Student: The target is an HPt domain-containing protein from a Gammaproteobacteria bacterium.

Target sequence: MGDQSESVAAQMAALREKYAKKLRGRVEEIQSHWETLQADWQPNLVEELHREAHTIAGTGLTFGFKQLGETARQLEHAIQPLSQSEQPPNEAQSQQIVTLISELQQAVEQSDE

Starting nanobody: QVQLQESGGGLEQPGGSLRLSCATSGVSFNALLLGWYRQAPGKQRELVATFINDDVAEYADFVEGRFTISRDNAKNTVYLQMNGLRPEDTAVYYCHALVRDPRTGEKYHYWGQGTQVTVSS

Here is the predicted structure of the unmutated complex.
Amino acid sequence: MGDQSESVAAQMAALREKYAKKLRGRVEEIQSHWETLQADWQPNLVEELHREAHTIAGTGLTFGFKQLGETARQLEHAIQPLSQSEQPPNEAQSQQIVTLISELQQAVEQSDE
Amino acid sequence: QVQLQESGGGLEQPGGSLRLSCATSGVSFNALLLGWYRQAPGKQRELVATFINDDVAEYADFVEGRFTISRDNAKNTVYLQMNGLRPEDTAVYYCHALVRDPRTGEKYHYWGQGTQVTVSS
Repeated sequence: MGDQSESVAAQMAALREKYAKKLRGRVEEIQSHWETLQADWQPNLVEELHREAHTIAGTGLTFGFKQLGETARQLEHAIQPLSQSEQPPNEAQSQQIVTLISELQQAVEQSDE
Repeated sequence: QVQLQESGGGLEQPGGSLRLSCATSGVSFNALLLGWYRQAPGKQRELVATFINDDVAEYADFVEGRFTISRDNAKNTVYLQMNGLRPEDTAVYYCHALVRDPRTGEKYHYWGQGTQVTVSS
């Protein structure tokens, strides 16, 4: 394998930049889907919300957005029982999710560098 | 130990198709990135397509619409379906994984041996 470390590092930086540009949109989608669910509980949309949180959790750590990734993992964990049970959340579960989405939005603002 | 082995390269005509395969071991589901790079003669290695988690993929701008990355986790295999091949797609295609050591947080790049794709001009 030839010495391609500088080229690969440049490609990784470009990939991170592409990811970062999409972060705000991904979190906006999460908020939008959650608002829809609060108005009209839809089990299939819960699964999409879970997938969105899962995506940010995995990719946040990949690209060095540690707080974002950790918060998204907590959100993913909070949603997982709801996607499996088909039941709407109780008040405590709902408040936890609201709080975690707010923290996720704040983490996106801090990771825009 | 991480091992990546590519297959499926060959000679094609412009507009033709190829499907590349990468058999993986030791990568499993703890890879941060898993995908494909390419290197043409005299050029630097460049990203083609990569999964950025187990479900979501990113593509280089030059690829959009022509190539599709996919994976079969039961077979520990990642694929690159290449359609609409052009002479400028001629390169060695490398399977790539970025794997994080959970103890130290260090990230390591792993590469396969490469498979040659040649599109006649």

All the structures and binding outcomes here are computed, not measured.

Numbering each chain sequentially, are the nanobody mutations Leu32Ser, Ile52Lys and Asp54His bad news for binding?

Tutor: Yes, predicted binding suffers badly, and no reliable pose emerges. Originally, Leu32 in CDR1 rests against the target's Thr62. In CDR2, Ile52 meets target Leu15 and Thr59, while Asp54 hydrogen-bonds to target His54. Making nonpolar contacts polar or charged may be costly, but no single mutation can be blamed.

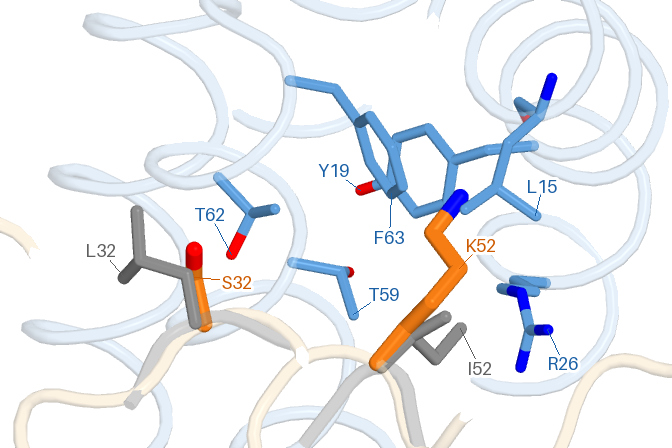
Ile52Lys and Leu32Ser, laid onto the earlier pose near target Leu15, Thr59 and Thr62, with old side chains gray, new ones orange and target residues blue. These views use one predicted model apiece and draw its polar contacts as dashes; the text counts only contacts that most of the models share.

Student: Imagine the starting design with only Leu33Ala. How would its affinity compare?

Tutor: Its predicted affinity is lower. Leu33 in CDR1 nestles against the target's Met12, Leu15 and Thr62, whereas alanine holds no lasting contact. A methyl group is probably too short to reach this largely hydrophobic patch.

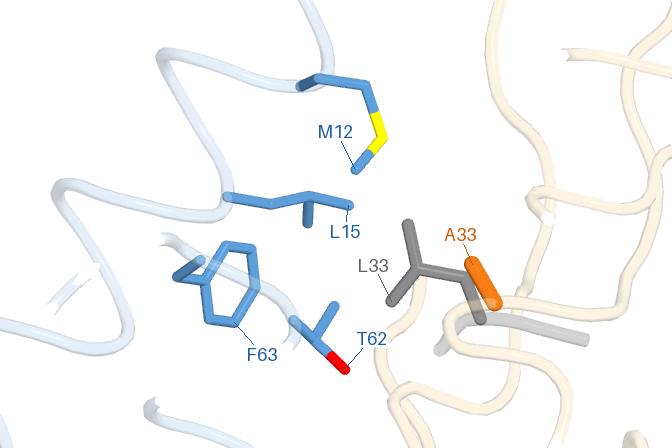
Leu33Ala beside target Met12, Leu15, Thr62 and Phe63.

Student: Explain what Asp54Leu, Asp55Gln and Tyr59Ile do to binding.

Tutor: They leave predicted binding about unchanged, so we keep the starting design. The hydrogen bond to target His54 passes from binder position 54 to the new Gln55, which also touches target Thr55. Ile59 still bonds to target Lys18, since that link uses the binder's backbone.

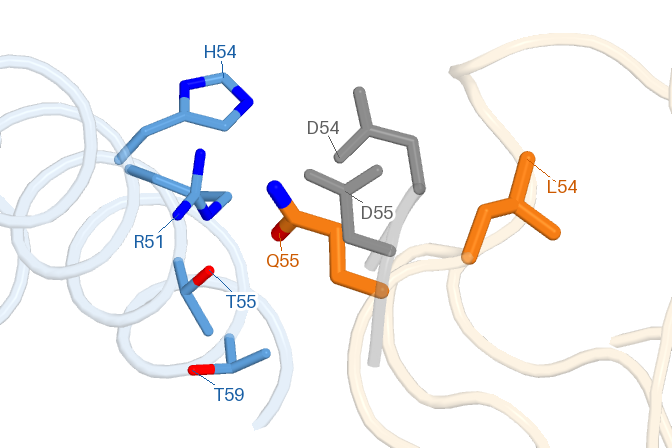
Asp55Gln and Asp54Leu near target Arg51, His54 and Thr55.

Student: How does the Leu33Gly variant fare?

Tutor: Far worse in the predictions, with no dependable pose. Glycine leaves no side chain to cover target Met12, Leu15 and Thr62, and may also loosen CDR1. Together with the alanine result, this suggests the position needs nonpolar bulk.

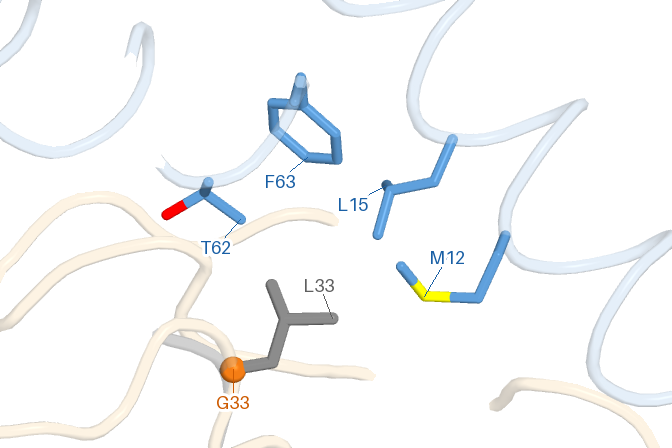
Leu33Gly, laid onto the earlier pose beside target Met12, Leu15 and Thr62.

Student: Would Asn53Ser, Tyr59Glu and Lys107Leu be a step backward?

Tutor: No, the predictions show it standing still, so nothing carries forward. Asn53 in CDR2 hydrogen-bonds to target Thr55 and touches Thr59; serine only grazes them. Leu107 in CDR3 loses lysine's hydrogen bond to the backbone of target Thr62, while Glu59 keeps the backbone link to target Lys18. The lost contacts alone don't explain the tie.

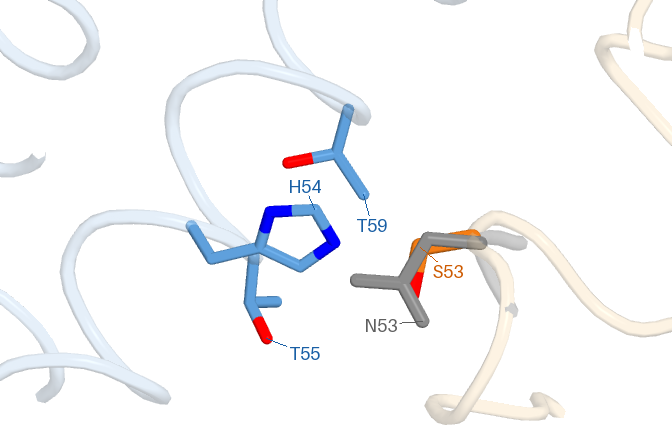
Asn53Ser near target His54, Thr55 and Thr59.

Student: Would ordering Asp54Gln, Asp55Pro and Val56Thr give me a better binder?

Tutor: No, a worse one is predicted. Gln54 drops the hydrogen bond to target His54, and Pro55 offers no replacement. Thr56, like the valine, merely brushes target Thr55. Proline may also constrain CDR2, though its effect isn't isolated.

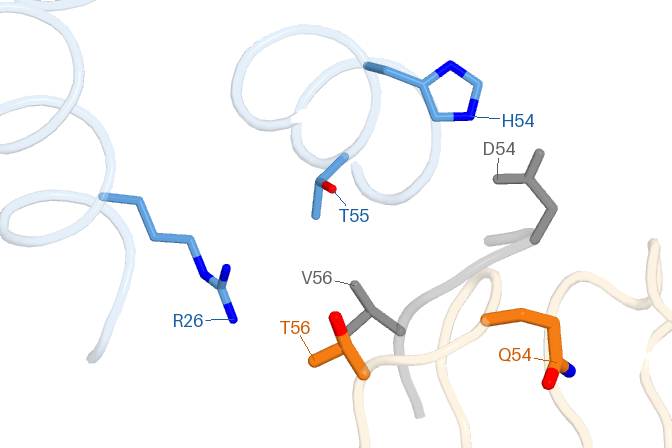
Val56Thr and Asp54Gln near target Arg26, His54 and Thr55.

Student: Do Leu33Val, Asn53Arg and Asp54Ser spell trouble for binding?

Tutor: Yes, predicted binding falls sharply, and the pose becomes uncertain. Valine shortens the side chain facing target Met12 and Leu15, while the CDR2 mutations replace the hydrogen-bond partners of target Thr55 and His54. Shortening Leu33 has already hurt, but any of these could contribute.

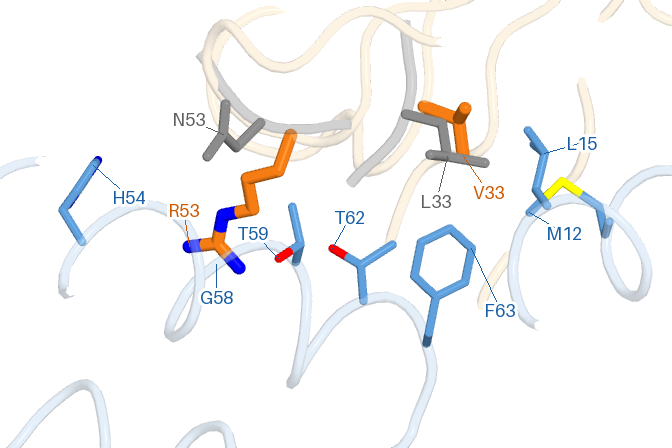
Leu33Val and Asn53Arg near target Met12, Leu15, His54 and Thr59.

Student: Suppose the only difference is Asn53Ser. How does affinity compare?

Tutor: Predicted affinity is higher, making this the best design so far. Serine only skims target Thr55 and Thr59, giving up asparagine's hydrogen bond. The binder's Asp54 also loses its bond to target His54, while its Glu58 settles against target Lys22. These contacts don't readily explain the gain, but they show that a modelled hydrogen bond can be dispensable.

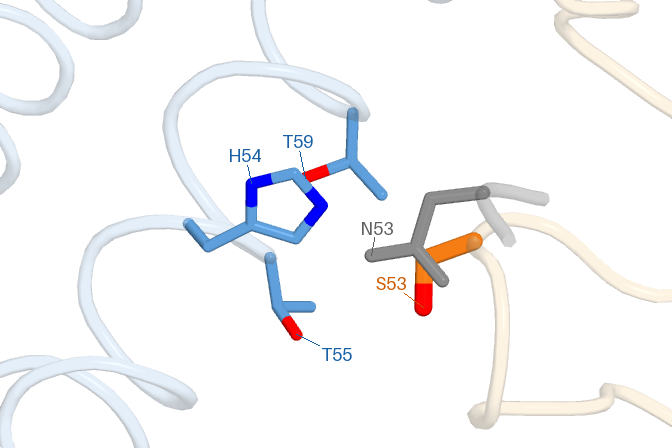
Asn53Ser beside target His54, Thr55 and Thr59.

Student: With Ser53 in place, what do Thr50Asp, Val56Leu and His109Tyr do?

Tutor: They greatly impair predicted binding, leaving no trustworthy pose. Beforehand, Thr50 in CDR2 touches target Leu15, Val56 lightly meets target Arg26 and Thr55, and His109 in CDR3 lies against target Met12. A charge beside Leu15 could be unfavorable, as could the larger side chains.

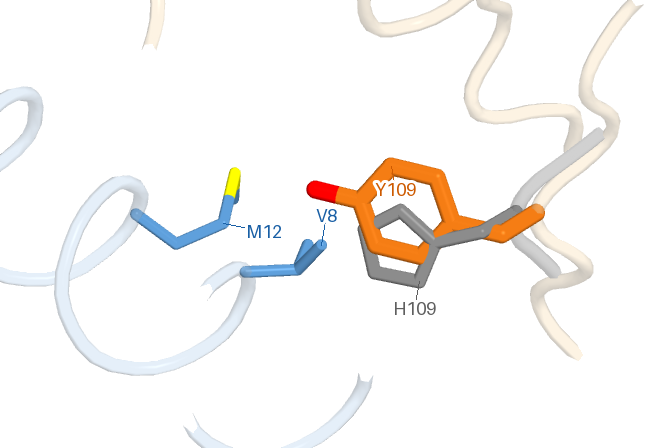
His109Tyr, laid onto the earlier pose near target Val8 and Met12.

Student: Briefly, how does Asp54Glu fare against the best design so far?

Tutor: About equally in the predictions, so Asp54 stays. Both acids make only glancing contact with target His54. The extra methylene preserves the charge and apparently adds nothing in this setting.

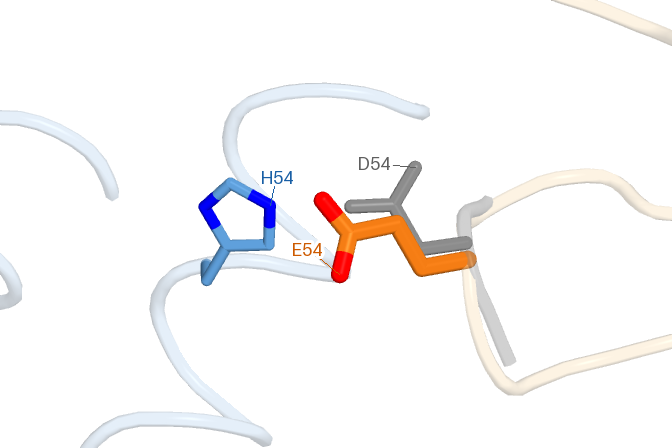
Asp54Glu beside target His54.

Student: Would Leu33Phe, Glu58Phe and Tyr59Pro set the binder back?

Tutor: Yes, predicted binding worsens. Phe33 keeps target Met12 and Thr62 but trades Leu15 for Phe63. Phe58 touches target Leu15 and Tyr19 but cannot form glutamate's salt bridge to Lys22. Pro59, which has no backbone NH, loses the hydrogen bond to target Lys18. The new aromatic contacts seemingly don't repay these losses.

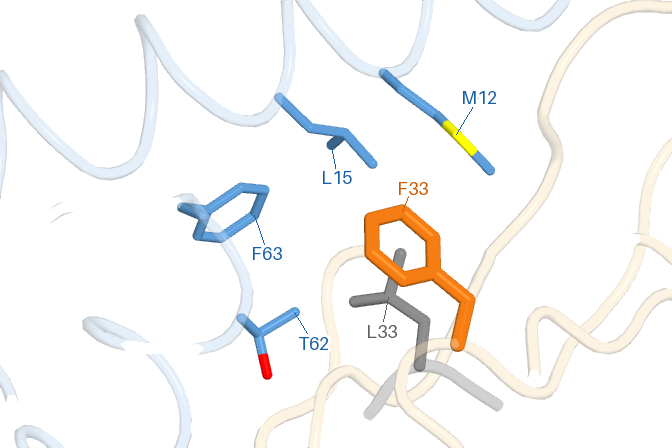
Leu33Phe among target Met12, Leu15, Thr62 and Phe63.

Student: Would ordering Leu32His, Ile52Met and Ser53Thr get me something better?

Tutor: No, the expected binding is weaker. His32 gives up leucine's contacts with target Leu61 and Thr62, and the binder's Arg100 and Lys107 also lose hold of Leu61. Met52 keeps target Thr59 and Phe63 and adds Tyr19, while Thr53 leans on target Thr55. The loosening around Leu61 is a plausible cause.

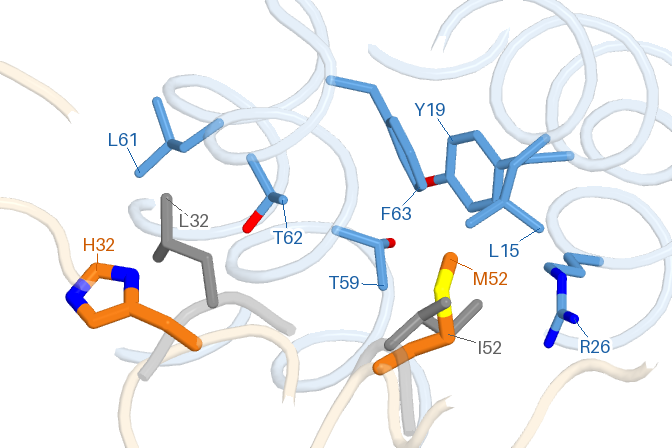
Ile52Met and Leu32His near target Tyr19, Thr59, Leu61, Thr62 and Phe63.

Student: Is Tyr108His bad news for binding?

Tutor: No, the prediction is neutral, and Tyr108 stays. Neither side chain at this CDR3 position has a steady contact with the target, which probably explains the indifference.

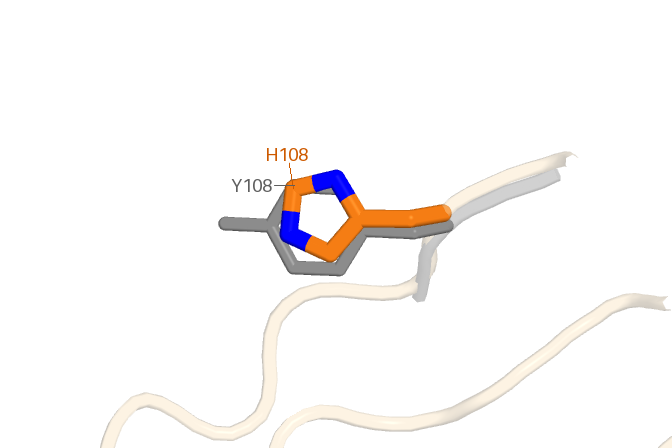
Tyr108His, with no target residue close enough to be drawn.

Student: Picture the best design so far with Asn30Gly, Ala31Ile and Lys107Arg. How does its affinity compare?

Tutor: It is predicted to be higher, and all three carry forward. Arg107 keeps lysine's hydrogen bonds to the backbone of target Leu61 and Thr62, and also lies against Thr62. Its broad guanidinium group suits backbone carbonyls. Positions 30 and 31 make no steady target contact before or after, but might shape CDR1, so arginine cannot take sole credit.

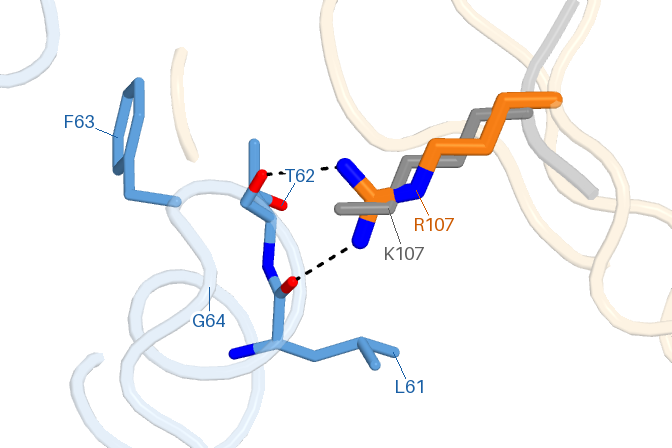
Lys107Arg beside target Leu61, Thr62, Phe63 and Gly64.

Student: Explain what Ser53Phe, Asp54Glu and Asp55Glu do on top of that.

Tutor: They enhance predicted binding, giving a new best design so far. Serine touches just target Thr55, whereas Phe53 spreads over His54, Thr55, Gly58 and Thr59. Having no side chain, Gly58 probably leaves room for a ring against the helix. The binder's Glu54 now hydrogen-bonds to target His54, and its Glu55 exchanges aspartate's salt bridge with target Arg51 for a hydrogen bond to Thr55. Asp54Glu alone was neutral earlier, so any benefit from it may depend on its neighbors.

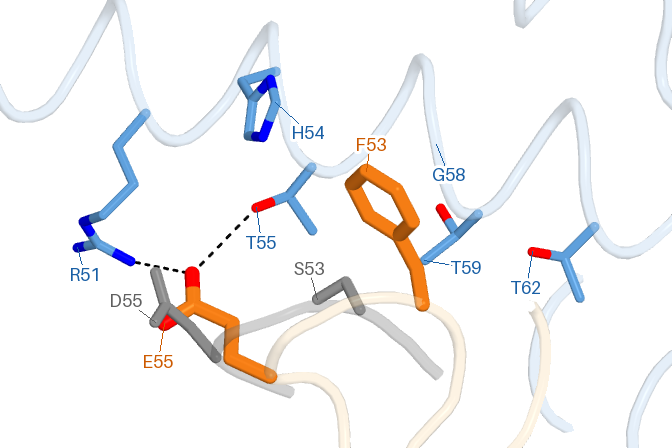
Ser53Phe and Asp55Glu near target Arg51, His54, Thr55, Gly58 and Thr59.

Student: How does a variant with Thr50Ser, Phe53Tyr and Arg107Gln fare?

Tutor: It is predicted to fare worse. Ser50, lacking threonine's methyl, scarcely reaches target Leu15. Tyr53 still covers target His54, Gly58 and Thr59 but loses Thr55. Gln107 drops the hydrogen bonds to the backbone of target Leu61 and Thr62. Even these modest substitutions thin the interface, and their costs can't be separated.

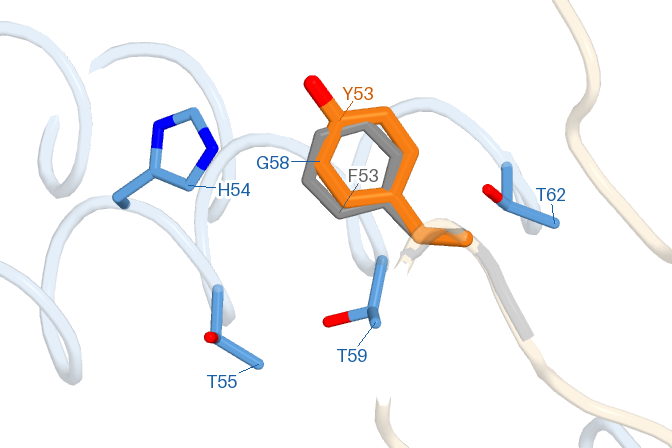
Phe53Tyr near target His54, Thr55, Gly58 and Thr59.

Student: Would Glu54Trp, Glu58Asp and Leu98Phe be a step backward?

Tutor: Yes, a large one in the predictions. Trp54 loses hold of target His54. The shorter Asp58 pairs with target Lys18 instead of Lys22, and the framework's Asp61 loses its own salt bridge to Lys18, perhaps through competition. Phe98 in CDR3 meets target Met12 more fully, but that doesn't rescue the variant.

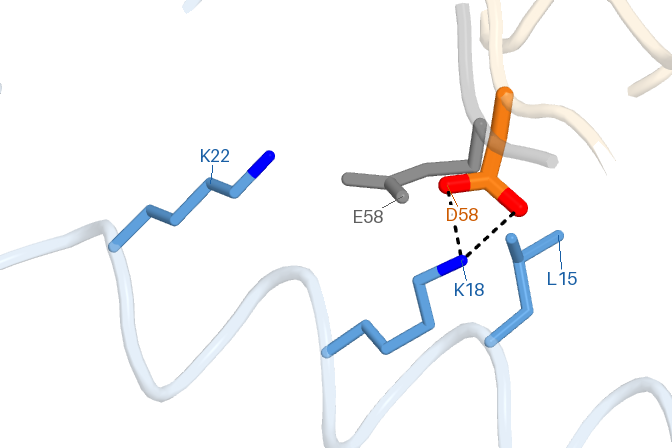
Glu58Asp near target Leu15, Lys18 and Lys22.

Student: If I ordered Val56Asn, Leu98Gly and Arg107Ala, would I have a better binder?

Tutor: No, a much worse one is expected. None of the new residues keeps a steady contact. Gone are Val56's fit against target Arg26 and Thr59, Leu98's light touch on Met12, and Arg107's bonds to the target backbone. The binder's Ile52 also leaves target Thr59 and Thr62. New salt bridges to target Arg26 and Lys18 apparently don't compensate.

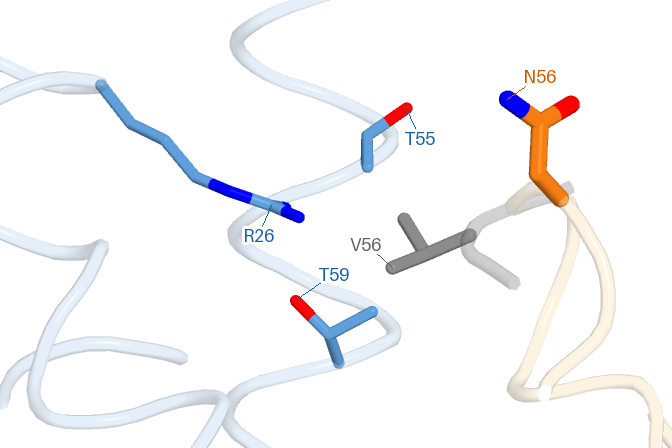
Val56Asn near target Arg26, Thr55 and Thr59.

Student: Are Phe53Gln, Glu54Asn and His109Leu bad for binding?

Tutor: Yes, predicted binding suffers greatly. Gln53 hydrogen-bonds to target Thr62 and the backbone of Gly58, but gives up the ring's broad coverage. Asn54 loses target His54, and Leu109 leaves target Met12, only grazing Val8. Framework contacts with target Gln4, Val8 and Gln11 also slip, suggesting a wider disturbance.

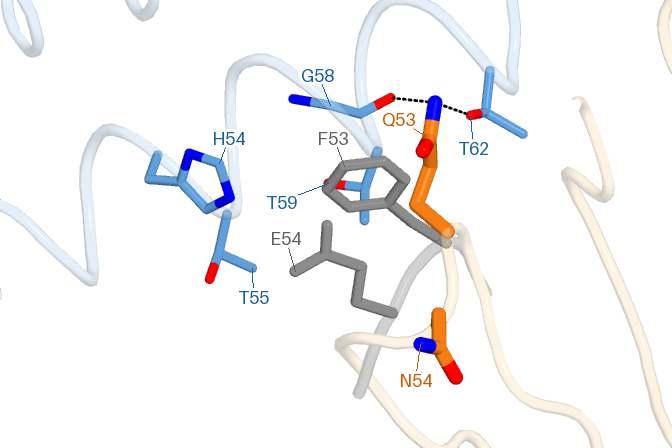
Phe53Gln and Glu54Asn near target His54, Thr55, Gly58, Thr59 and Thr62.

Student: Which design comes out best overall?

Tutor: The one carrying Asn30Gly, Ala31Ile, Asn53Phe, Asp54Glu, Asp55Glu and Lys107Arg. Its modelled interface is confident, and it is predicted to bind far better than the start.

Final sequence: QVQLQESGGGLEQPGGSLRLSCATSGVSFGILLLGWYRQAPGKQRELVATFIFEEVAEYADFVEGRFTISRDNAKNTVYLQMNGLRPEDTAVYYCHALVRDPRTGERYHYWGQGTQVTVSS

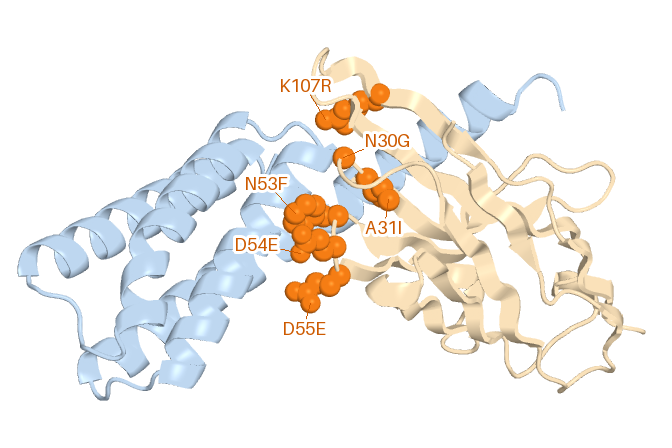
The final complex, with the target pale blue, the binder pale orange and side chains that differ from the start shown as orange spheres.

Student: So what does this target want from a binder?

Tutor: The predictions favor nonpolar coverage of its helices, with well-placed polar contacts alongside. The clearest case is binder Leu33 against target Met12, Leu15 and Thr62. Evidence from combined mutations also favors keeping Leu32, Thr50, Ile52, Val56 and His109, and placing phenylalanine at 53 over target Gly58.

Among polar contacts, they favor binder Glu54 and Glu55 facing target His54 and Thr55, Glu58 reaching target Lys22, and Arg107 meeting the backbone of target Leu61 and Thr62. In the framework, which was never mutated, Asp61 pairs with target Lys18, while Tyr37, Gln44, Arg45, Leu47 and Trp111 hold the target's first helix.

They argue against shrinking Leu33 and, less directly, against charges at binder positions 50 and 52, proline at 59, or a short or uncharged residue at 58. New hydrogen bonds or salt bridges are no guarantee of better predicted binding when existing packing is lost.